# Editing a minibinder against flavin reductase from Actinoplanes

Target sequence: MTESNAEHVCERPSWQCRACGEPWPCPPARTSLAGGADRVMLTMYMWGHLDRAMTELPPGPPAELFDRFLRWTDGRLETAGCAVPLSQSA

Starting binder sequence: NNELLAAGFTPEQVIRREMRMELRAMMKEQFTPIIEEFLYEDGMSKKEVKKLLKGYAEEYERNYGSAKTFQEIFDEILN

All structures and all changes in binding described here were predicted by computation, and none was confirmed by measurement.

## Design 1: E22S and M27D

E22S and M27D, both in binder helix 2, were together predicted to be severely damaging. In the starting design, the first parent, E22 lay against target P62 and M27 against target W47. The variant could not be placed reliably on the target, so its contacts were unknown. Aspartate is a poor substitute for methionine beside an aromatic ring and may have been the costlier change, but the edits were not separated. Neither was kept.

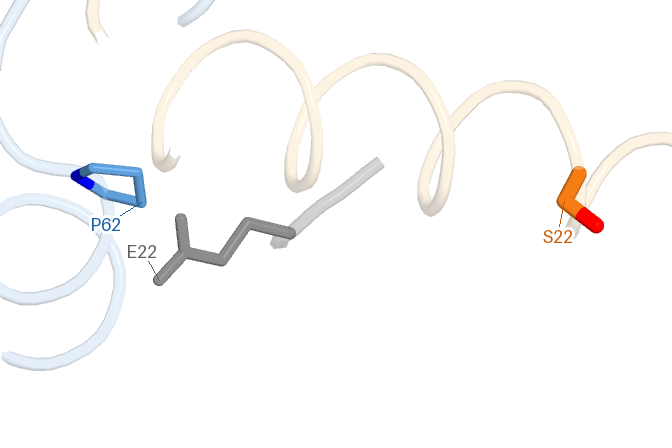
E22S is shown near target P62 with the variant overlaid on the parent's pose, the old side chain in gray, the new one in orange and the target in blue. The close-ups each come from a single predicted structure, whose polar contacts are dashed; a bond that most other predictions lack is treated as absent in the text.

## Design 2: M19T

M19T, in helix 2, was predicted to be tolerated. Methionine had touched target P59 and P62, while the shorter threonine touched P62 and M54. Binder Q30 also reached target D74. One nonpolar contact seemed to substitute for another, and the parent was retained.

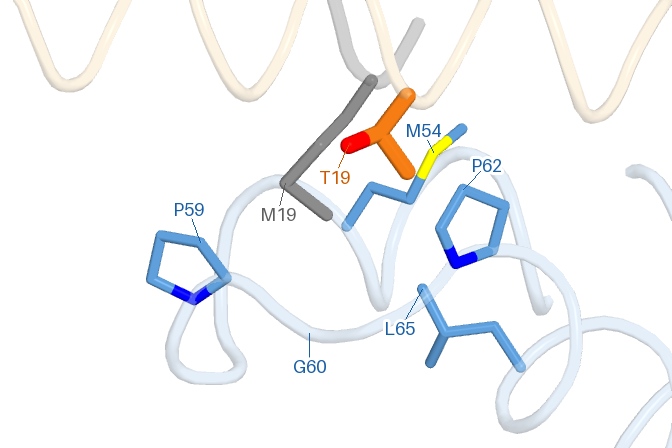
M19T is shown with target M54, P59, P62 and L65.

## Design 3: E22S and Y60E

With E22S in helix 2 and Y60E in helix 3, the modelled interaction got weaker. Serine preserved the contact with target P62. Binder Y60 had covered target M41 and M44, but glutamate reached only M44, and binder F31 lost its own contact with M44. Placing a charge against these methionines was a plausible cause, although the serine could have contributed. Both edits were dropped.

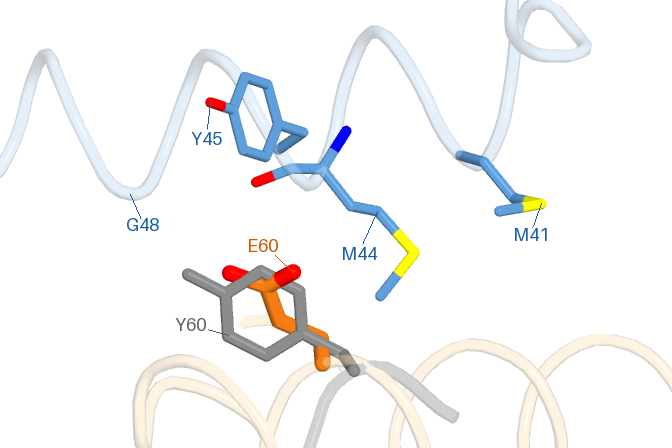
Y60E is shown with target M41, M44, Y45 and G48.

## Design 4: E12S and R20M

The helix 2 pair E12S and R20M left predicted binding about the same. Binder E12 had rested on target P59, whereas serine found no lasting partner. R20 had formed a salt bridge with target D51 and touched M54. Methionine gave up the bridge, kept M54 and added W47. Binder R16 also lost its hydrogen bond to the target M54 backbone. Either the lost contacts mattered little or the new nonpolar one offset them. The parent stayed.

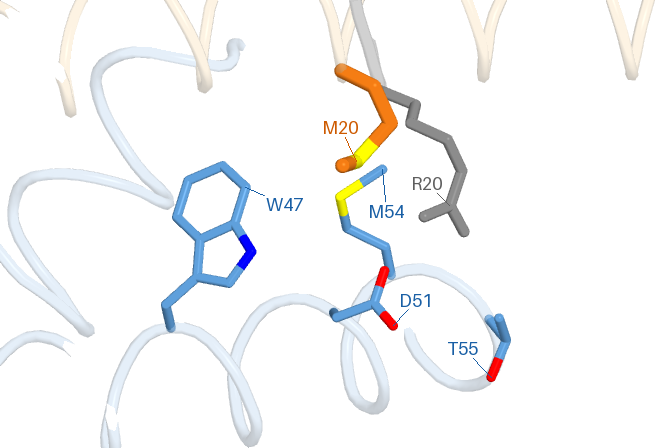
R20M is shown with target W47, D51, M54 and T55.

## Design 5: Y56K

Y56K, in helix 3, was predicted to be tolerated. Tyrosine had hydrogen-bonded to target D38 and lain against D38, V40, M41 and M44. Lysine formed a salt bridge with D38 and still touched V40 and M41. Both side chains offer a polar tip on a nonpolar stem, which probably suited an acid beside a hydrophobic patch. With no gain, the edit was not adopted.

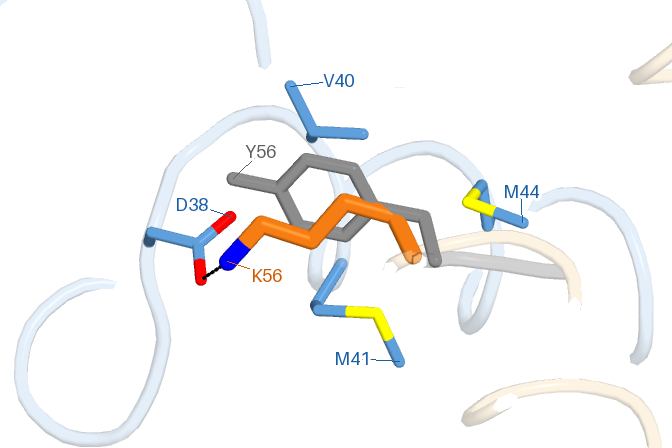
Y56K is shown with target D38, V40, M41 and M44.

## Design 6: Y64V

Y64V, in helix 3, was predicted to be advantageous. Tyrosine had touched target M41 and Y45, and valine touched only Y45. Nearby, binder Y60 gained a contact with target Y45, while binder I34 lost one with target R39. The contacts did not clearly explain the gain, though the tyrosine may have fitted awkwardly and hindered its neighbor. This design became the parent.

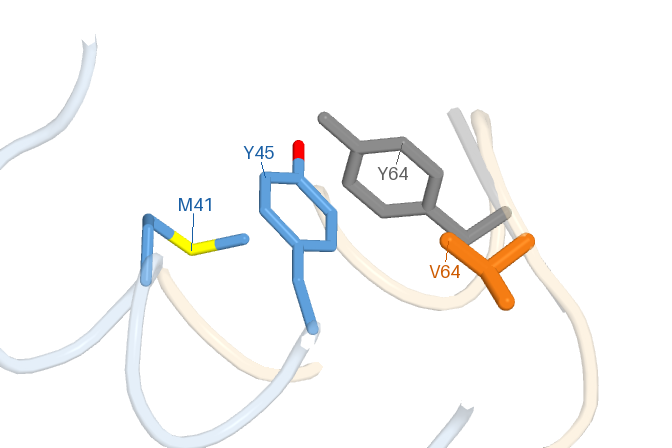
Y64V is shown with target M41 and Y45.

## Design 7: E22Y and V64F

When E22Y in helix 2 was combined with V64F in helix 3, the modelled interaction got stronger. Binder Y22 kept the contact with target P62 and extended to A63, which binder M26 no longer touched. Where valine had met only target Y45, F64 lay along Y45, G48, H49 and R52, and its backbone hydrogen-bonded to R52. Binder N63 also came against target Y45.

Aromatic rings sit well on proline, and a glycine in a helix leaves room for a flat side chain, so either edit could have helped. Both were carried forward in the new parent.

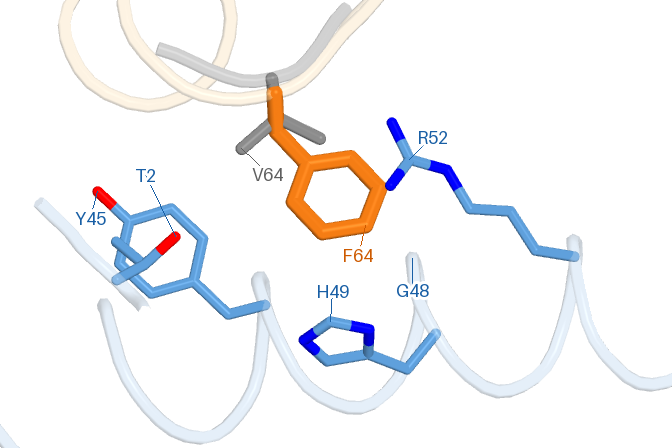
V64F is shown with target Y45, G48, H49 and R52.

## Design 8: A57E and F70R

A57E in helix 3 and F70R in helix 4 were jointly predicted to be severely damaging. Binder A57 had only grazed target M44, while F70 had rested against M44 and W47. No dependable binding arrangement emerged for the variant. Both edits brought charge to a hydrophobic surface, which could have disrupted the interface or the binder's own fold, but their shares could not be told apart. The parent was retained.

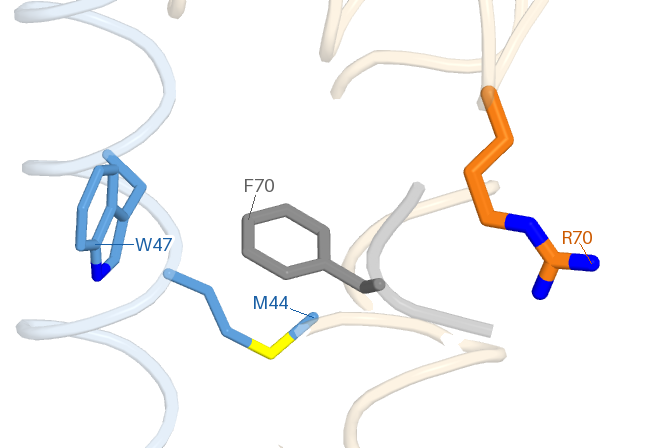
F70R is shown near target M44 and W47, with the variant overlaid on the parent's pose.

## Design 9: M27R

M27R, in helix 2, made little difference to predicted binding. Arginine lay against target W47, as methionine had, and added a salt bridge to target D51. Elsewhere, binder Q30 lost its hydrogen bond to target T73, and binder Y60 shifted from target Y45 to G48.

A long side chain could evidently cover the tryptophan while carrying its charge to a partner. The short aspartate of design 1 would have done this poorly and might have been repelled by D51. The edit was not kept.

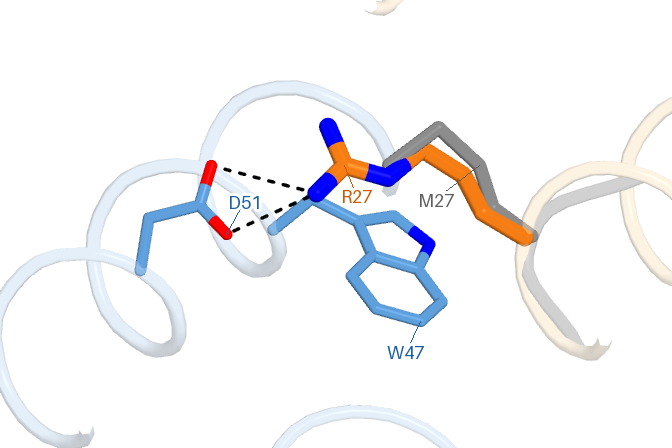
M27R is shown with target W47 and D51.

## Design 10: M27L and E59D

The pairing of M27L in helix 2 with E59D in helix 3 was predicted to be tolerated. Leucine preserved the contact with target W47, as suited another hydrophobic side chain. Binder position 59 exchanged a contact with target M41 for a hydrogen bond to target Y45. Binder L23 gained target L65 and F66, while binder M26 and Q30 lost interactions with W47. These shifts appeared to balance, and the parent stayed.

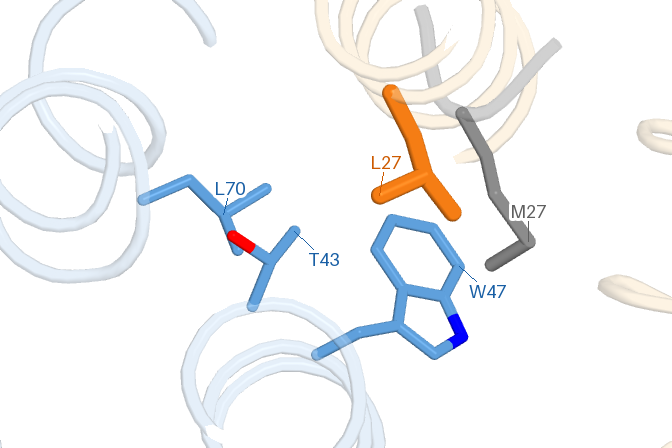
M27L is shown with target T43, W47 and L70.

## Design 11: F64I

F64I, in helix 3, made the modelled interaction weaker. Isoleucine touched only target Y45, giving up the ring's contacts with G48, H49 and R52 and the backbone hydrogen bond to R52. Binder Y60 and N63 also lost their hold on Y45. Like valine, this branched side chain seemed unable to span the surface that phenylalanine covered. This suggested that F64 had contributed to the gain in design 7, and it was retained.

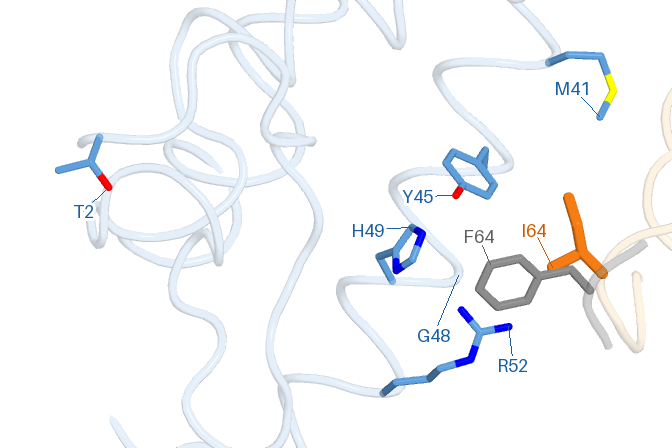
F64I is shown with target Y45, G48, H49 and R52.

## Design 12: M19F and L23F

Introducing both M19F and L23F into helix 2 was predicted to be damaging. Binder F19 kept target M54 and P62 but lost P59. F23 kept the leucine's partners, target W47, L50, M54 and P62, and added L65. However, binder E12 and R16 lost contact with target P59, and R16 lost its hydrogen bond to the target L57 backbone. The added bulk may have pushed this end of the helix off the target loop, though neither ring could be singled out. Both edits were dropped.

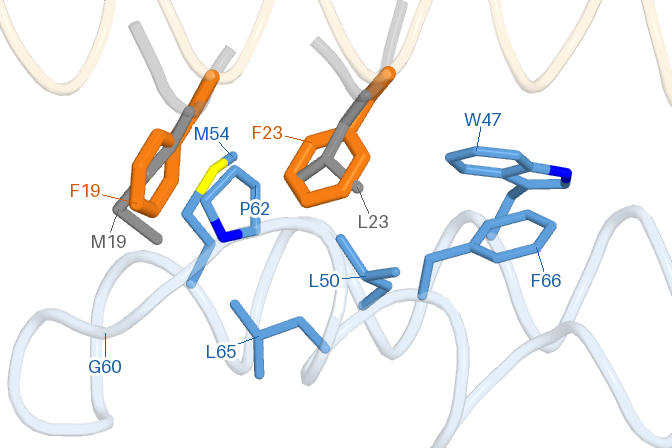
M19F and L23F are shown with target W47, L50, M54, P62, L65 and F66.

## Design 13: Y56K

Y56K, now made in helix 3 of the parent carrying Y22 and F64, left the modelled interaction essentially unchanged. Lysine again replaced the hydrogen bond to target D38 with a salt bridge, kept V40 and M41, and lost M44. The exchange thus appeared neutral in both backgrounds, and tyrosine stayed.

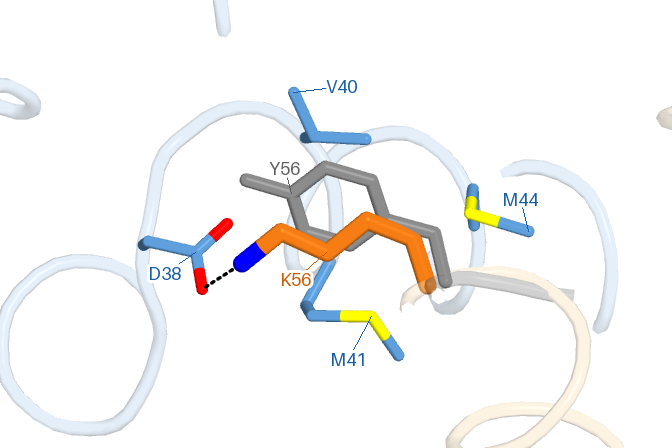
Y56K is shown with target D38, V40, M41 and M44.

## Design 14: R20E and Y60F

R20E in helix 2 and Y60F in helix 3 together weakened the modelled interaction. Binder position 20 touched target M54 before and after. F60 kept the tyrosine's contacts with target M44 and Y45 and added G48, while binder R16 lost target P59. These small changes did not readily explain the result. Glutamate near target D51 may have been repelled, a problem the methionine of design 4 would have avoided, but the missing hydroxyl could also have mattered. Neither edit was kept.

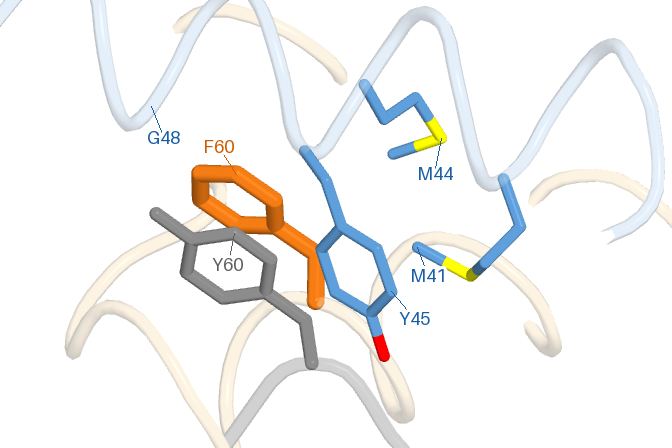
Y60F is shown with target M41, M44, Y45 and G48.

## Design 15: L23V

L23V, in helix 2, was predicted to be damaging. Valine still touched target W47, L50 and M54 but no longer reached P62. It probably underfilled this hydrophobic pocket, and it also favors helices less than leucine does. Together with design 12, this suggested that leucine was close to the ideal size. The parent was retained.

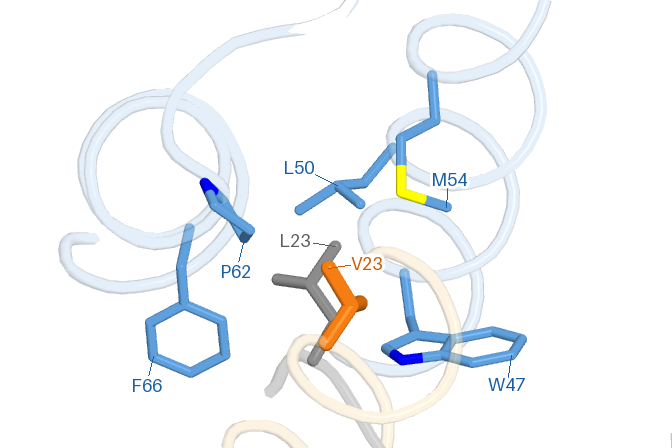
L23V is shown with target W47, L50, M54, P62 and F66.

## Design 16: Y56K and F64Y

With Y56K and F64Y, both in helix 3, the modelled interaction got much weaker. Binder K56 made its familiar salt bridge to target D38. Y64 touched only target Y45, losing G48, H49 and R52 along with the backbone hydrogen bond. Binder Y60 lost its contact with Y45, and binder N63 lost its hydrogen bond to it.

Because Y56K alone had been tolerated in this parent, F64Y was the likely cause. The extra hydroxyl may have kept the ring from settling against the target helix, consistent with the benefit of removing this tyrosine in design 6. Both edits were dropped.

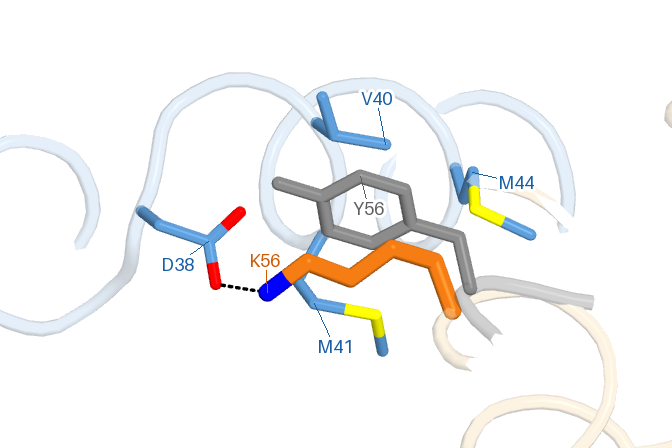
Y56K is shown with target D38, V40, M41 and M44.

## Design 17: F70I

F70I, in helix 4, was predicted to be damaging. Phenylalanine had bridged target M44 and W47, whereas isoleucine reached only M44. Binder Y60 and N63 also shifted, losing interactions with target Y45. Hydrophobicity alone seemed insufficient here, probably because the ring's reach was needed to meet the tryptophan. The edit was not kept.

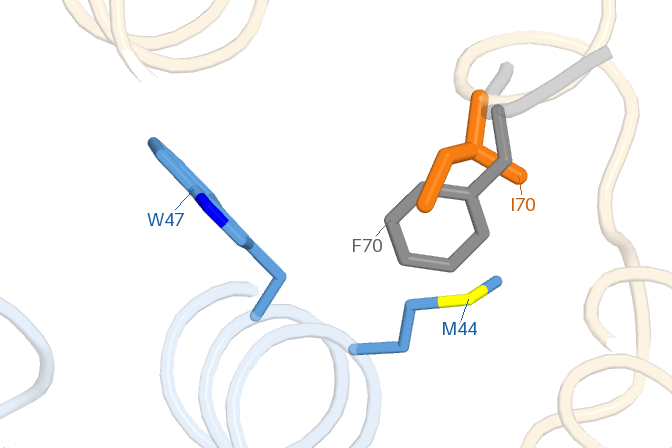
F70I is shown with target M44 and W47.

## The final design

The best design overall was design 7, which differed from the start by E22Y and Y64F. It was predicted to bind far more strongly than the starting design, and its interface was modelled with confidence.

Final binder sequence: NNELLAAGFTPEQVIRREMRMYLRAMMKEQFTPIIEEFLYEDGMSKKEVKKLLKGYAEEYERNFGSAKTFQEIFDEILN

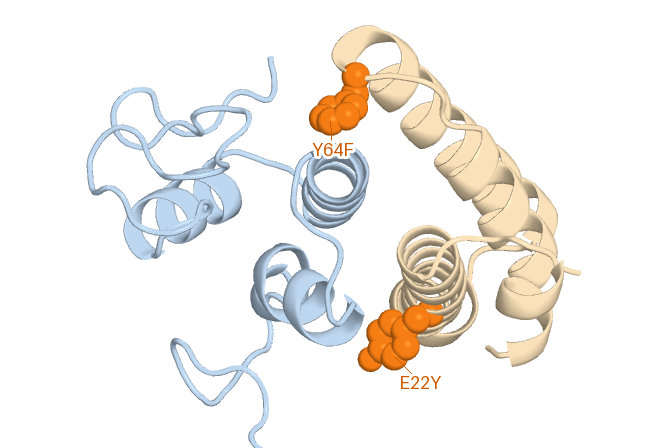
The final complex is shown with the target in pale blue, the binder in pale orange and the side chains changed by E22Y and Y64F as orange spheres.

## What this target wants from a binder

The predictions favored nonpolar side chains of well-matched size against the target surface running from M41 to M54 and on to P62. The clearest preferences were at binder positions 64, 23 and 70. Position 64 favored phenylalanine lying along target Y45, G48, H49 and R52, with small branched residues less effective and tyrosine apparently worst. Position 23 favored leucine among target W47, L50, M54 and P62, and position 70 favored phenylalanine across target M44 and W47.

Binder Y22 over target P62 and A63, and binder Y60 against target M44 and Y45, belonged to the favored design, although neither was edited alone. Other binder positions were more permissive. Position 27 accepted methionine, leucine or arginine against target W47, position 56 accepted tyrosine or lysine beside target D38, and position 19 accepted threonine. New salt bridges brought no predicted gain.

The predictions argued against shrinking binder positions 23, 64 or 70, or adding a hydroxyl to the ring at 64. On the less certain evidence of paired edits, they also disfavored enlarging 19 and 23 together, placing acids at 20 or 27 near target D51, and introducing charges at 57, 60 or 70 against the hydrophobic patch around target M44.